Side-chain swaps in a nanobody against a bacterial DUF4326 protein

The target, a bacterial DUF4326 domain-containing protein: MPERVQLSRRRGYRKPEGAVVVARPSRWGNPFTVEEFGRHEAVRRYEQMIRWKLGDDPTLLDPLRGKDLACWCPFDGEPCHADVLLKLASEGETDD

The starting binder, a nanobody: EVQLVESGGGLVQAGGSLRLSCVASGIISSTNPMAWYRQPPGNERDWVATIVFDITQYADSVKGRFTVSRDNAKNTLYLQMNSLEPEDTATYYCWDWDNEIWGQGTLVTVSS

Structure prediction before any mutation:
């Protein structure tokens, strides 16, 4: 199953092969900042935006299907926009 | 194909104001986030401001001094910069989120 992986600047770190970077600056980055909205609201707004874009372009998430998604977000039990992308990419694939 | 062209940069004294423009060759949707970044001399490109729908956000260093806006009828993104400080000196770039395209940049120099 595709998973979220964490980017790092540590010595010797290597991004897993085939993972797609979904951090800013990229089209997959979350434009809603944690500083302005907090972790939960920033991710909620991100999901709302992506669902809106999917209504306009159902193929939007096709490049991400089946791929691990790399971002800076820590694994701390708080939501991450990469998890939204993983969820929404799988929903389109399985039902349609 | 979408292209972005920034303009409006120049030399200004501290305390002054500038308005930057970024003209897109294609239609800008309100759902497409647009952003300003800046690259100070010898440094990495830093986020400045983002607009998506009607929601605007700013880096702490520019909050209260800079205003991002857009005119979708003109396919243009704006950055109004007031109360400029020497640390605002940078090349300013606009960023089109959905197309992953940068403009060429416009240089802003703030002298003390």
């Amino acid at each position: 199953m595709p998973e979220r992986v964490q980017l790092s600047r540590r010595r010797g770190y290597r991004k897993p092969e085939g993972a797609v970077v979904v951090a800013r600056p990229s089209r997959w980055g979350n434009p809603f900042t944690v500083e302005e909205f907090g972790r939960h609201e920033a991710v909620r707004r991100y999901e709302q935006m992506i669902r809106w874009k999917l209504g306009d372009d159902p193929t939007l998430l096709d490049p991400l299907r089946g791929k691990d998604l790399a971002c800076w977000c820590p694994f701390d039990g708080e939501p991450c926009h990469a998890d939204v992308l993983l969820k929404l990419a799988s929903e389109g694939e399985t039902d349609d | 194909e979408v292209q972005l062209v920034e303009s409006g940069g120049g030399l200004v004294q501290a305390g002054g104001s500038l308005r930057l423009s970024c003209v897109a060759s294609g239609i800008i949707s309100s759902t497409n986030p647009m952003a300003w970044y800046r690259q100070p001399p010898g440094n990495e490109r830093d986020w400045v401001a983002t607009i998506v729908f009607d929601i605007t956000q700013y880096a702490d260093s520019v909050k209260g001094r800079f205003t991002v806006s857009r005119d979708n009828a003109k396919n243009t993104l704006y950055l109004q910069m007031n109360s400029l400080e020497p640390e605002d000196t940078a090349t300013y770039y606009c960023w089109d989120w959905d197309n992953e395209i940068w403009g060429q940049g416009t240089l802003v120099t703030v002298s003390s």

The site combines a loop of the target, including Arg24 to Gly29 and Pro31 to Thr33, with the helix residues Glu36, Phe37, Arg45, Met49, Trp52 and Lys53. Numbering runs sequentially along each chain and follows no antibody scheme. All structures and binding effects here are computed, not measured. Each mutant is built on and compared with the reference, the best design so far.

The first mutant combines Trp95Tyr and Asp98Asn in CDR3. Trp95 rests on the target's Pro25 and Ser26, and Asp98 forms a salt bridge with its Lys53. Introducing these swaps lowers the predicted affinity. No reliable pose emerges, and either the smaller ring or the lost charge could be responsible.

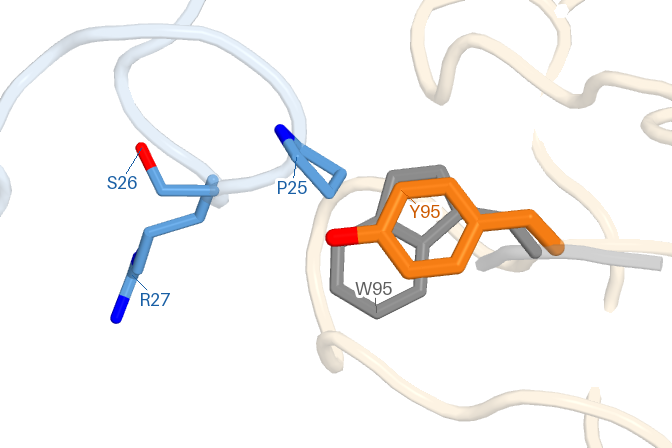
Trp95Tyr beside target Pro25, Ser26 and Arg27, with the old side chain gray, the new one orange and target residues blue. These views use one predicted model apiece and draw its polar contacts as dashes; the text counts only contacts that most of the models share.

Trp97Gln changes a CDR3 residue that lies against target Arg24, Arg27, Gly29 and Pro31 and hydrogen-bonds to the backbone of Ser26 and Gly29. Following this swap, the complex shows improved predicted binding, and the mutant becomes the reference. Glutamine touches Arg27 and bonds to the backbone of Arg27 and Gly29. A slim, flexible amide may fit this loop more easily than a bulky ring.

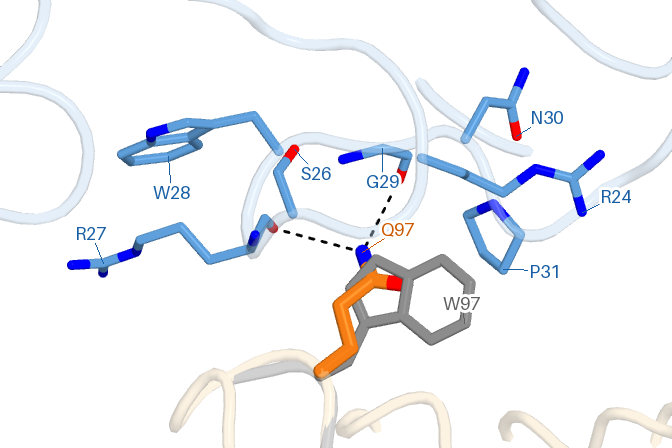
Trp97Gln with the target loop around Arg24, Arg27, Gly29 and Pro31.

Gln97His replaces that backbone-bonding amide with a polar ring. The computed verdict is destabilizing for binding. Histidine keeps glutamine's contacts and adds a bond to the Ser26 backbone, so the contacts do not explain the loss.

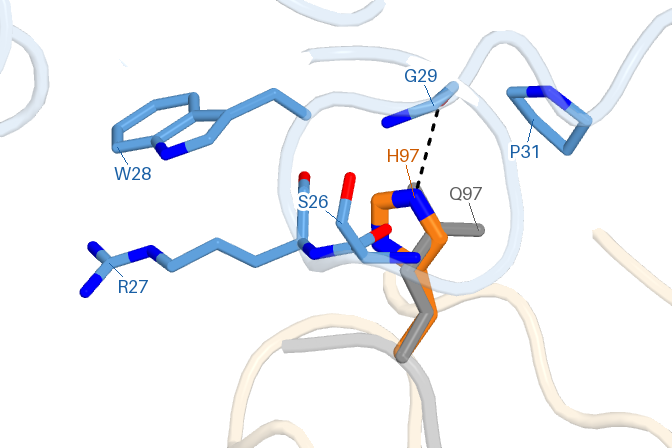
Gln97His beside target Ser26, Arg27 and Gly29.

Gln97Tyr sets a larger ring in the same spot, by target Arg27 and Gly29. With it in place, the target is predicted to be engaged less well than by the reference. Tyrosine leans on Arg24, Gly29 and Pro31 without the backbone bonds, probably a poor trade.

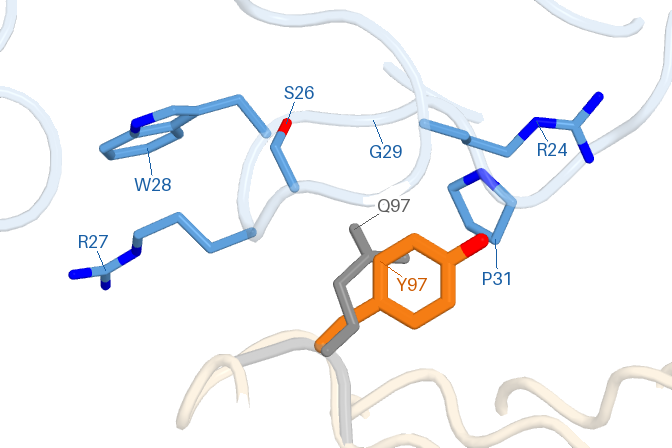
Gln97Tyr beside target Arg24, Gly29 and Pro31.

Glu100Lys reverses a charge in CDR3, where glutamate touches target Ser26 and Arg27 and bonds to the Arg27 backbone. Modelled binding drops. Lysine keeps only the packing against Arg27, although binder Gln57 gains contact with Phe32. A positive charge is plausibly unwelcome beside arginine.

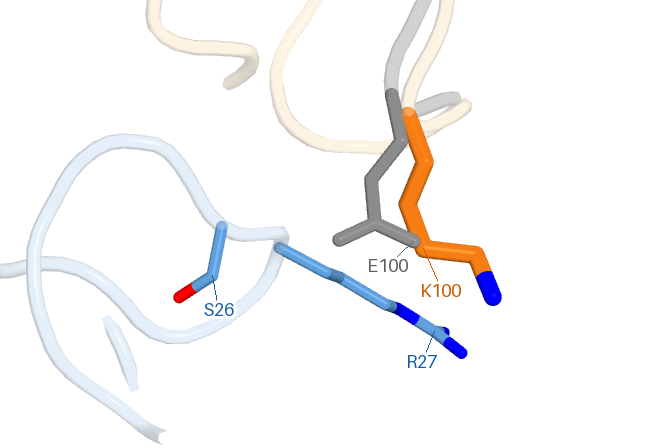
Glu100Lys beside target Ser26 and Arg27.

Phe53Met alters a CDR2 residue that sits against target Met49. The prediction suggests essentially unchanged binding, and the reference stays. Methionine makes the same contact, so an aromatic ring seems unnecessary here.

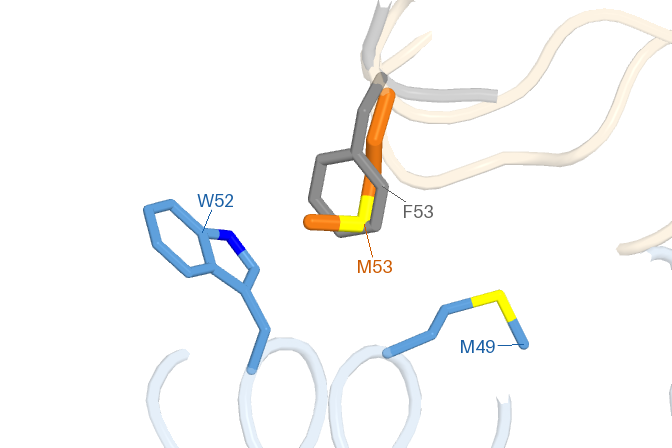
Phe53Met near target Met49 and Trp52.

The next mutant pairs Phe53His, at the Met49 contact, with Gln97His, by the Arg27 and Gly29 backbone. Introducing both lowers the expected affinity. His97 bonds as it did before, while His53 has no lasting contact with the target. Since Gln97His is unfavorable alone, the cost of His53 is uncertain.

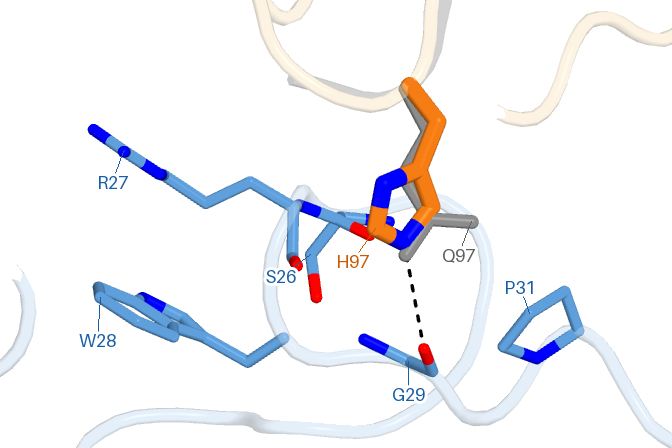
Gln97His against the target loop from Ser26 to Gly29, with Pro31.

Asn32Lys and Pro33Thr change neighbors in CDR1, where Asn32 grazes target Lys53 and Pro33 rests on target Pro31. Following these swaps, the complex shows impaired computed binding. Thr33 still meets Pro31, but Lys32 finds no steady partner, and binder Thr31 loses its backbone hydrogen bond to Lys53. Charge repulsion or a loop loosened by losing proline could each contribute.

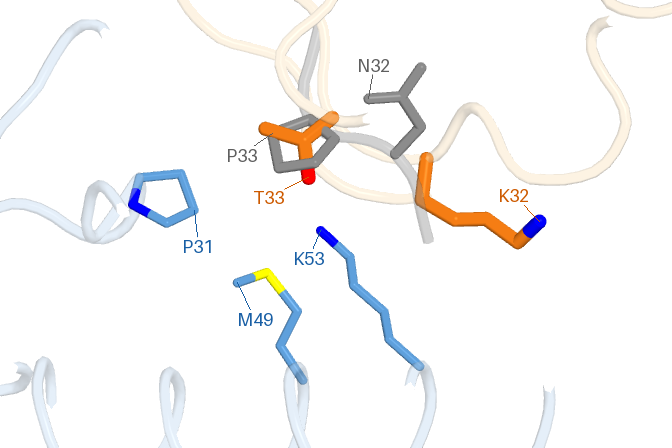
Pro33Thr and Asn32Lys near target Pro31, Met49 and Lys53.

Glu100Gly removes the side chain that lies along target Ser26 and Arg27. The swap is predicted to be about neutral, and it is not kept. Glycine only brushes Arg27, while binder Asp98 picks up a backbone hydrogen bond with that residue, perhaps compensating. Glutamate thus looks dispensable, which suggests that the earlier lysine suffers from its own charge.

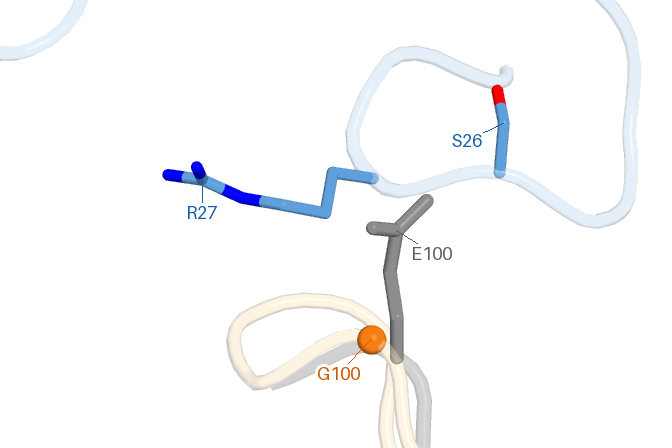
Glu100Gly beside target Ser26 and Arg27.

Asn32Asp comes together with Gln57Ile. Asn32 lightly touches target Lys53, while Gln57, in CDR2, meets Phe37 and hydrogen-bonds to Thr33 and to the backbone of Pro31 and Thr33. With both in place, the target is predicted to be engaged better, and this becomes the reference. Ile57 gives up the bonds and nestles against Phe32, Thr33, Glu36 and Phe37, where the aromatic rings should suit a hydrocarbon side chain. Asp32 still only grazes Lys53, though its charge is complementary. Neither swap can be credited alone.

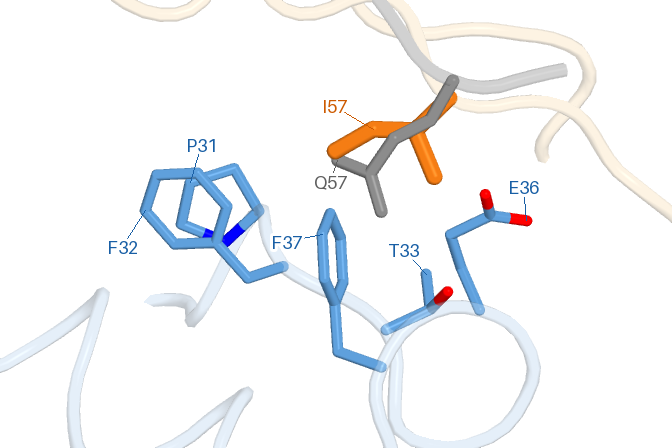
Gln57Ile among target Phe32, Thr33, Glu36 and Phe37.

Val52Trp and Trp95Gly enlarge a CDR2 residue lying on target Phe32 and strip away the ring lying on Pro25 and Ser26. Binding falls steeply in the model. There is no trustworthy pose to inspect, but crowding at one position and a gap at the other are both plausible.

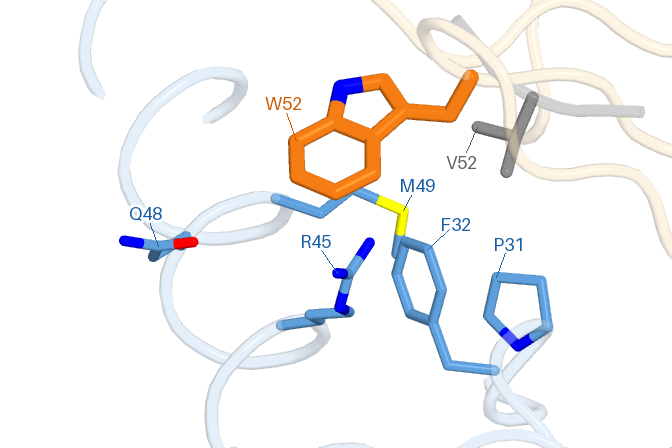
Val52Trp near target Pro31, Phe32, Arg45 and Met49.

Asp32Arg reverses the charge that sits at the edge of target Lys53. The calculation suggests poorer binding. Arginine makes the same faint contact, so repulsion between like charges is a reasonable inference, and it agrees with the earlier Lys32 mutant.

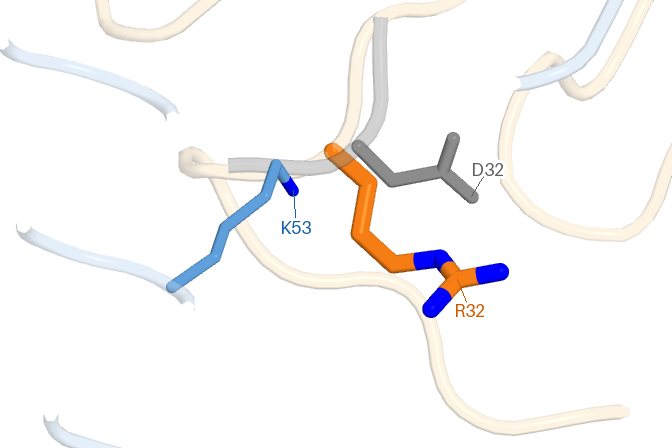
Asp32Arg beside target Lys53.

Thr50Ile changes a CDR2 residue that just reaches target Pro31. Introducing it raises the predicted affinity, giving a new reference. Isoleucine settles against the proline ring, and the binder's framework Tyr37 now meets Pro25. The larger, nonpolar side chain probably fills space that threonine leaves open.

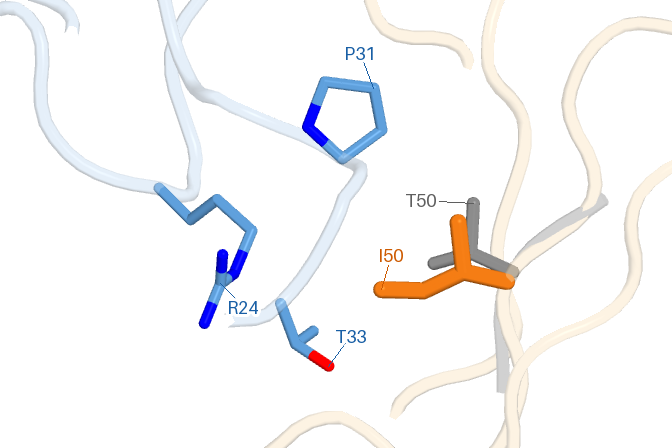
Thr50Ile near target Arg24, Pro31 and Thr33.

Ile50Met and Gln97Ile alter both that Pro31 contact and the amide bonded to the Arg27 and Gly29 backbone. Following these swaps, the complex shows severely impaired predicted binding. No dependable pose is found. Isoleucine's side chain cannot form hydrogen bonds, but the blame cannot be divided between the swaps.

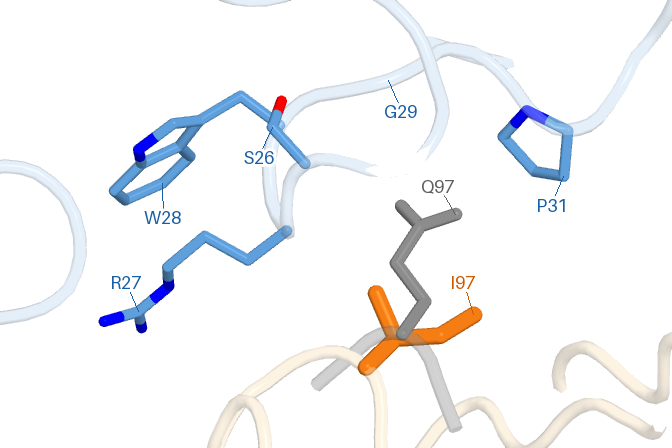
Gln97Ile beside target Ser26, Arg27, Gly29 and Pro31.

Gln97Val puts a short, branched hydrocarbon in place of the same backbone-bonding amide. The computed verdict is strongly destabilizing. Valine touches only Arg27, probably leaving the loop's backbone without a polar partner while offering little packing in return.

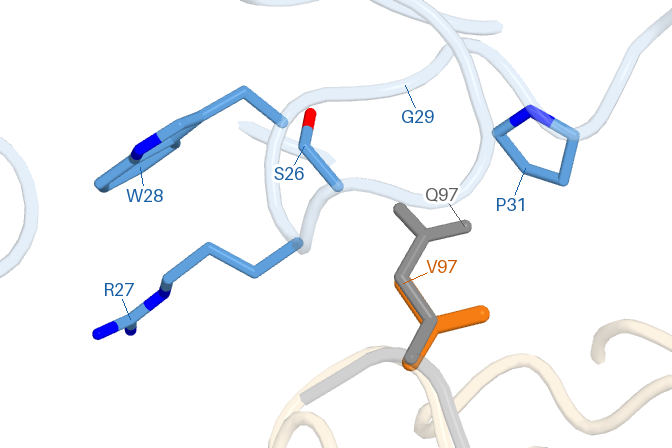
Gln97Val beside target Arg27 and Gly29.

Ile50Gly is combined with Ile55Phe in CDR2. Ile50 lies on target Pro31, and Ile55 skims Phe32, Phe37 and Arg45. With these in place, the target is expected to be engaged less well. Phe55 makes fuller contact with the same residues, but Gly50 loses hold of the target. Uncovering Pro31 may outweigh any gain, though Phe55 is not tested alone.

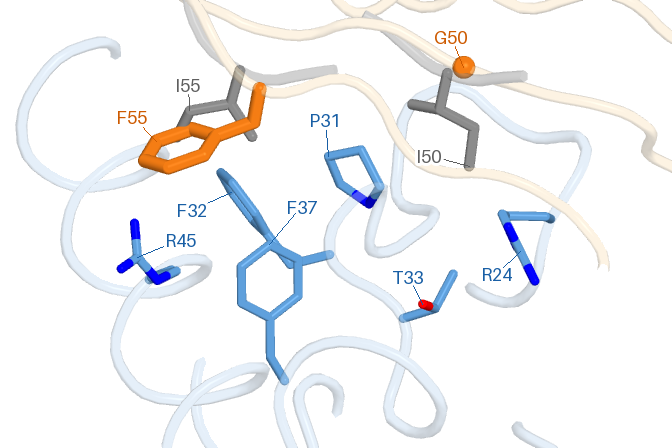
Ile55Phe and Ile50Gly near target Pro31, Phe32, Phe37 and Arg45.

Gln97Tyr is tried on the current reference, where glutamine still bonds to the backbone of target Arg27 and Gly29. Modelled binding drops. Tyrosine rests on Gly29 and Pro31 without those bonds, and binder Thr31 slips off target Trp52. The ring seems no better suited in this background.

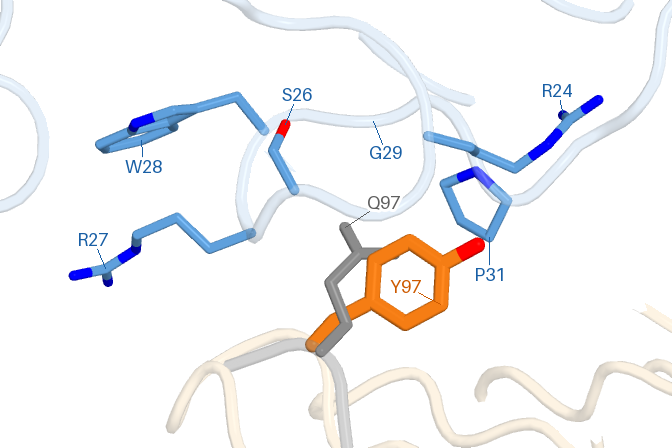
Gln97Tyr near target Arg27, Gly29 and Pro31.

Trp95Leu and Gln97Ile replace the ring on target Pro25 and Ser26 and the amide by Arg27 and Gly29. The prediction suggests poorer binding. Leu95 only brushes Pro25, Ile97 scarcely reaches Ser26 and Arg27, and binder Pro33 loses target Pro31. Together the swaps appear to loosen the grip on the loop.

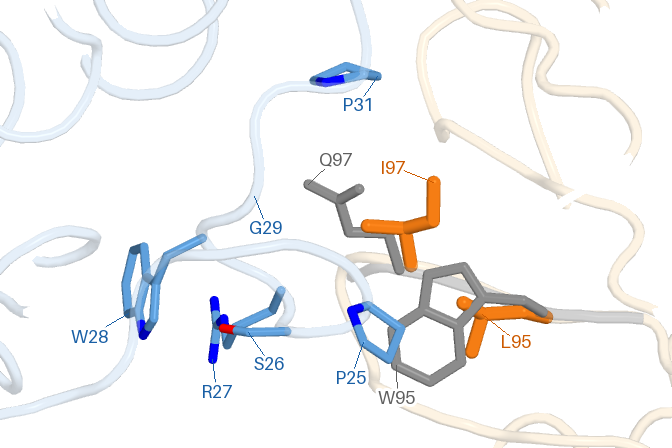
Gln97Ile and Trp95Leu along the target loop, including Pro25, Ser26 and Arg27.

The best design overall carries Asn32Asp, Thr50Ile, Gln57Ile and Trp97Gln. Its predicted binding is far better than the starting design's, with moderate confidence in the modelled interface.

Its sequence: EVQLVESGGGLVQAGGSLRLSCVASGIISSTDPMAWYRQPPGNERDWVAIIVFDITIYADSVKGRFTVSRDNAKNTLYLQMNSLEPEDTATYYCWDQDNEIWGQGTLVTVSS

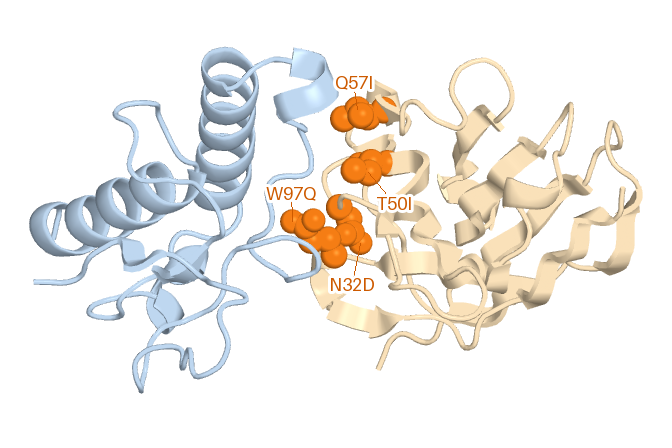
The final complex, with the target pale blue, the binder pale orange and side chains that differ from the start as orange spheres.

Against this target, the predictions favor a slim polar side chain at the Arg27 and Gly29 backbone: glutamine at binder position 97 beats every ring and branched hydrocarbon tried. They also favor nonpolar packing nearby, with Ile50 on target Pro31 and probably Ile57 against Phe32 and Phe37. Position 53 accepts phenylalanine or methionine on target Met49. Trp95, on Pro25 and Ser26, looks worth keeping, although it is only ever changed alongside another residue. The same caution applies to Pro33, Val52 and Asp98.

The model also retains binder Thr31 at Trp52 and Lys53, and the framework contacts of Tyr37 and Trp102 with Pro25, Trp47 with Thr33, and Lys63 with Glu36, none of them probed by a swap. The predictions argue against a positive charge at binder position 32, near Lys53, or at position 100, near Arg27, where the glutamate itself appears optional.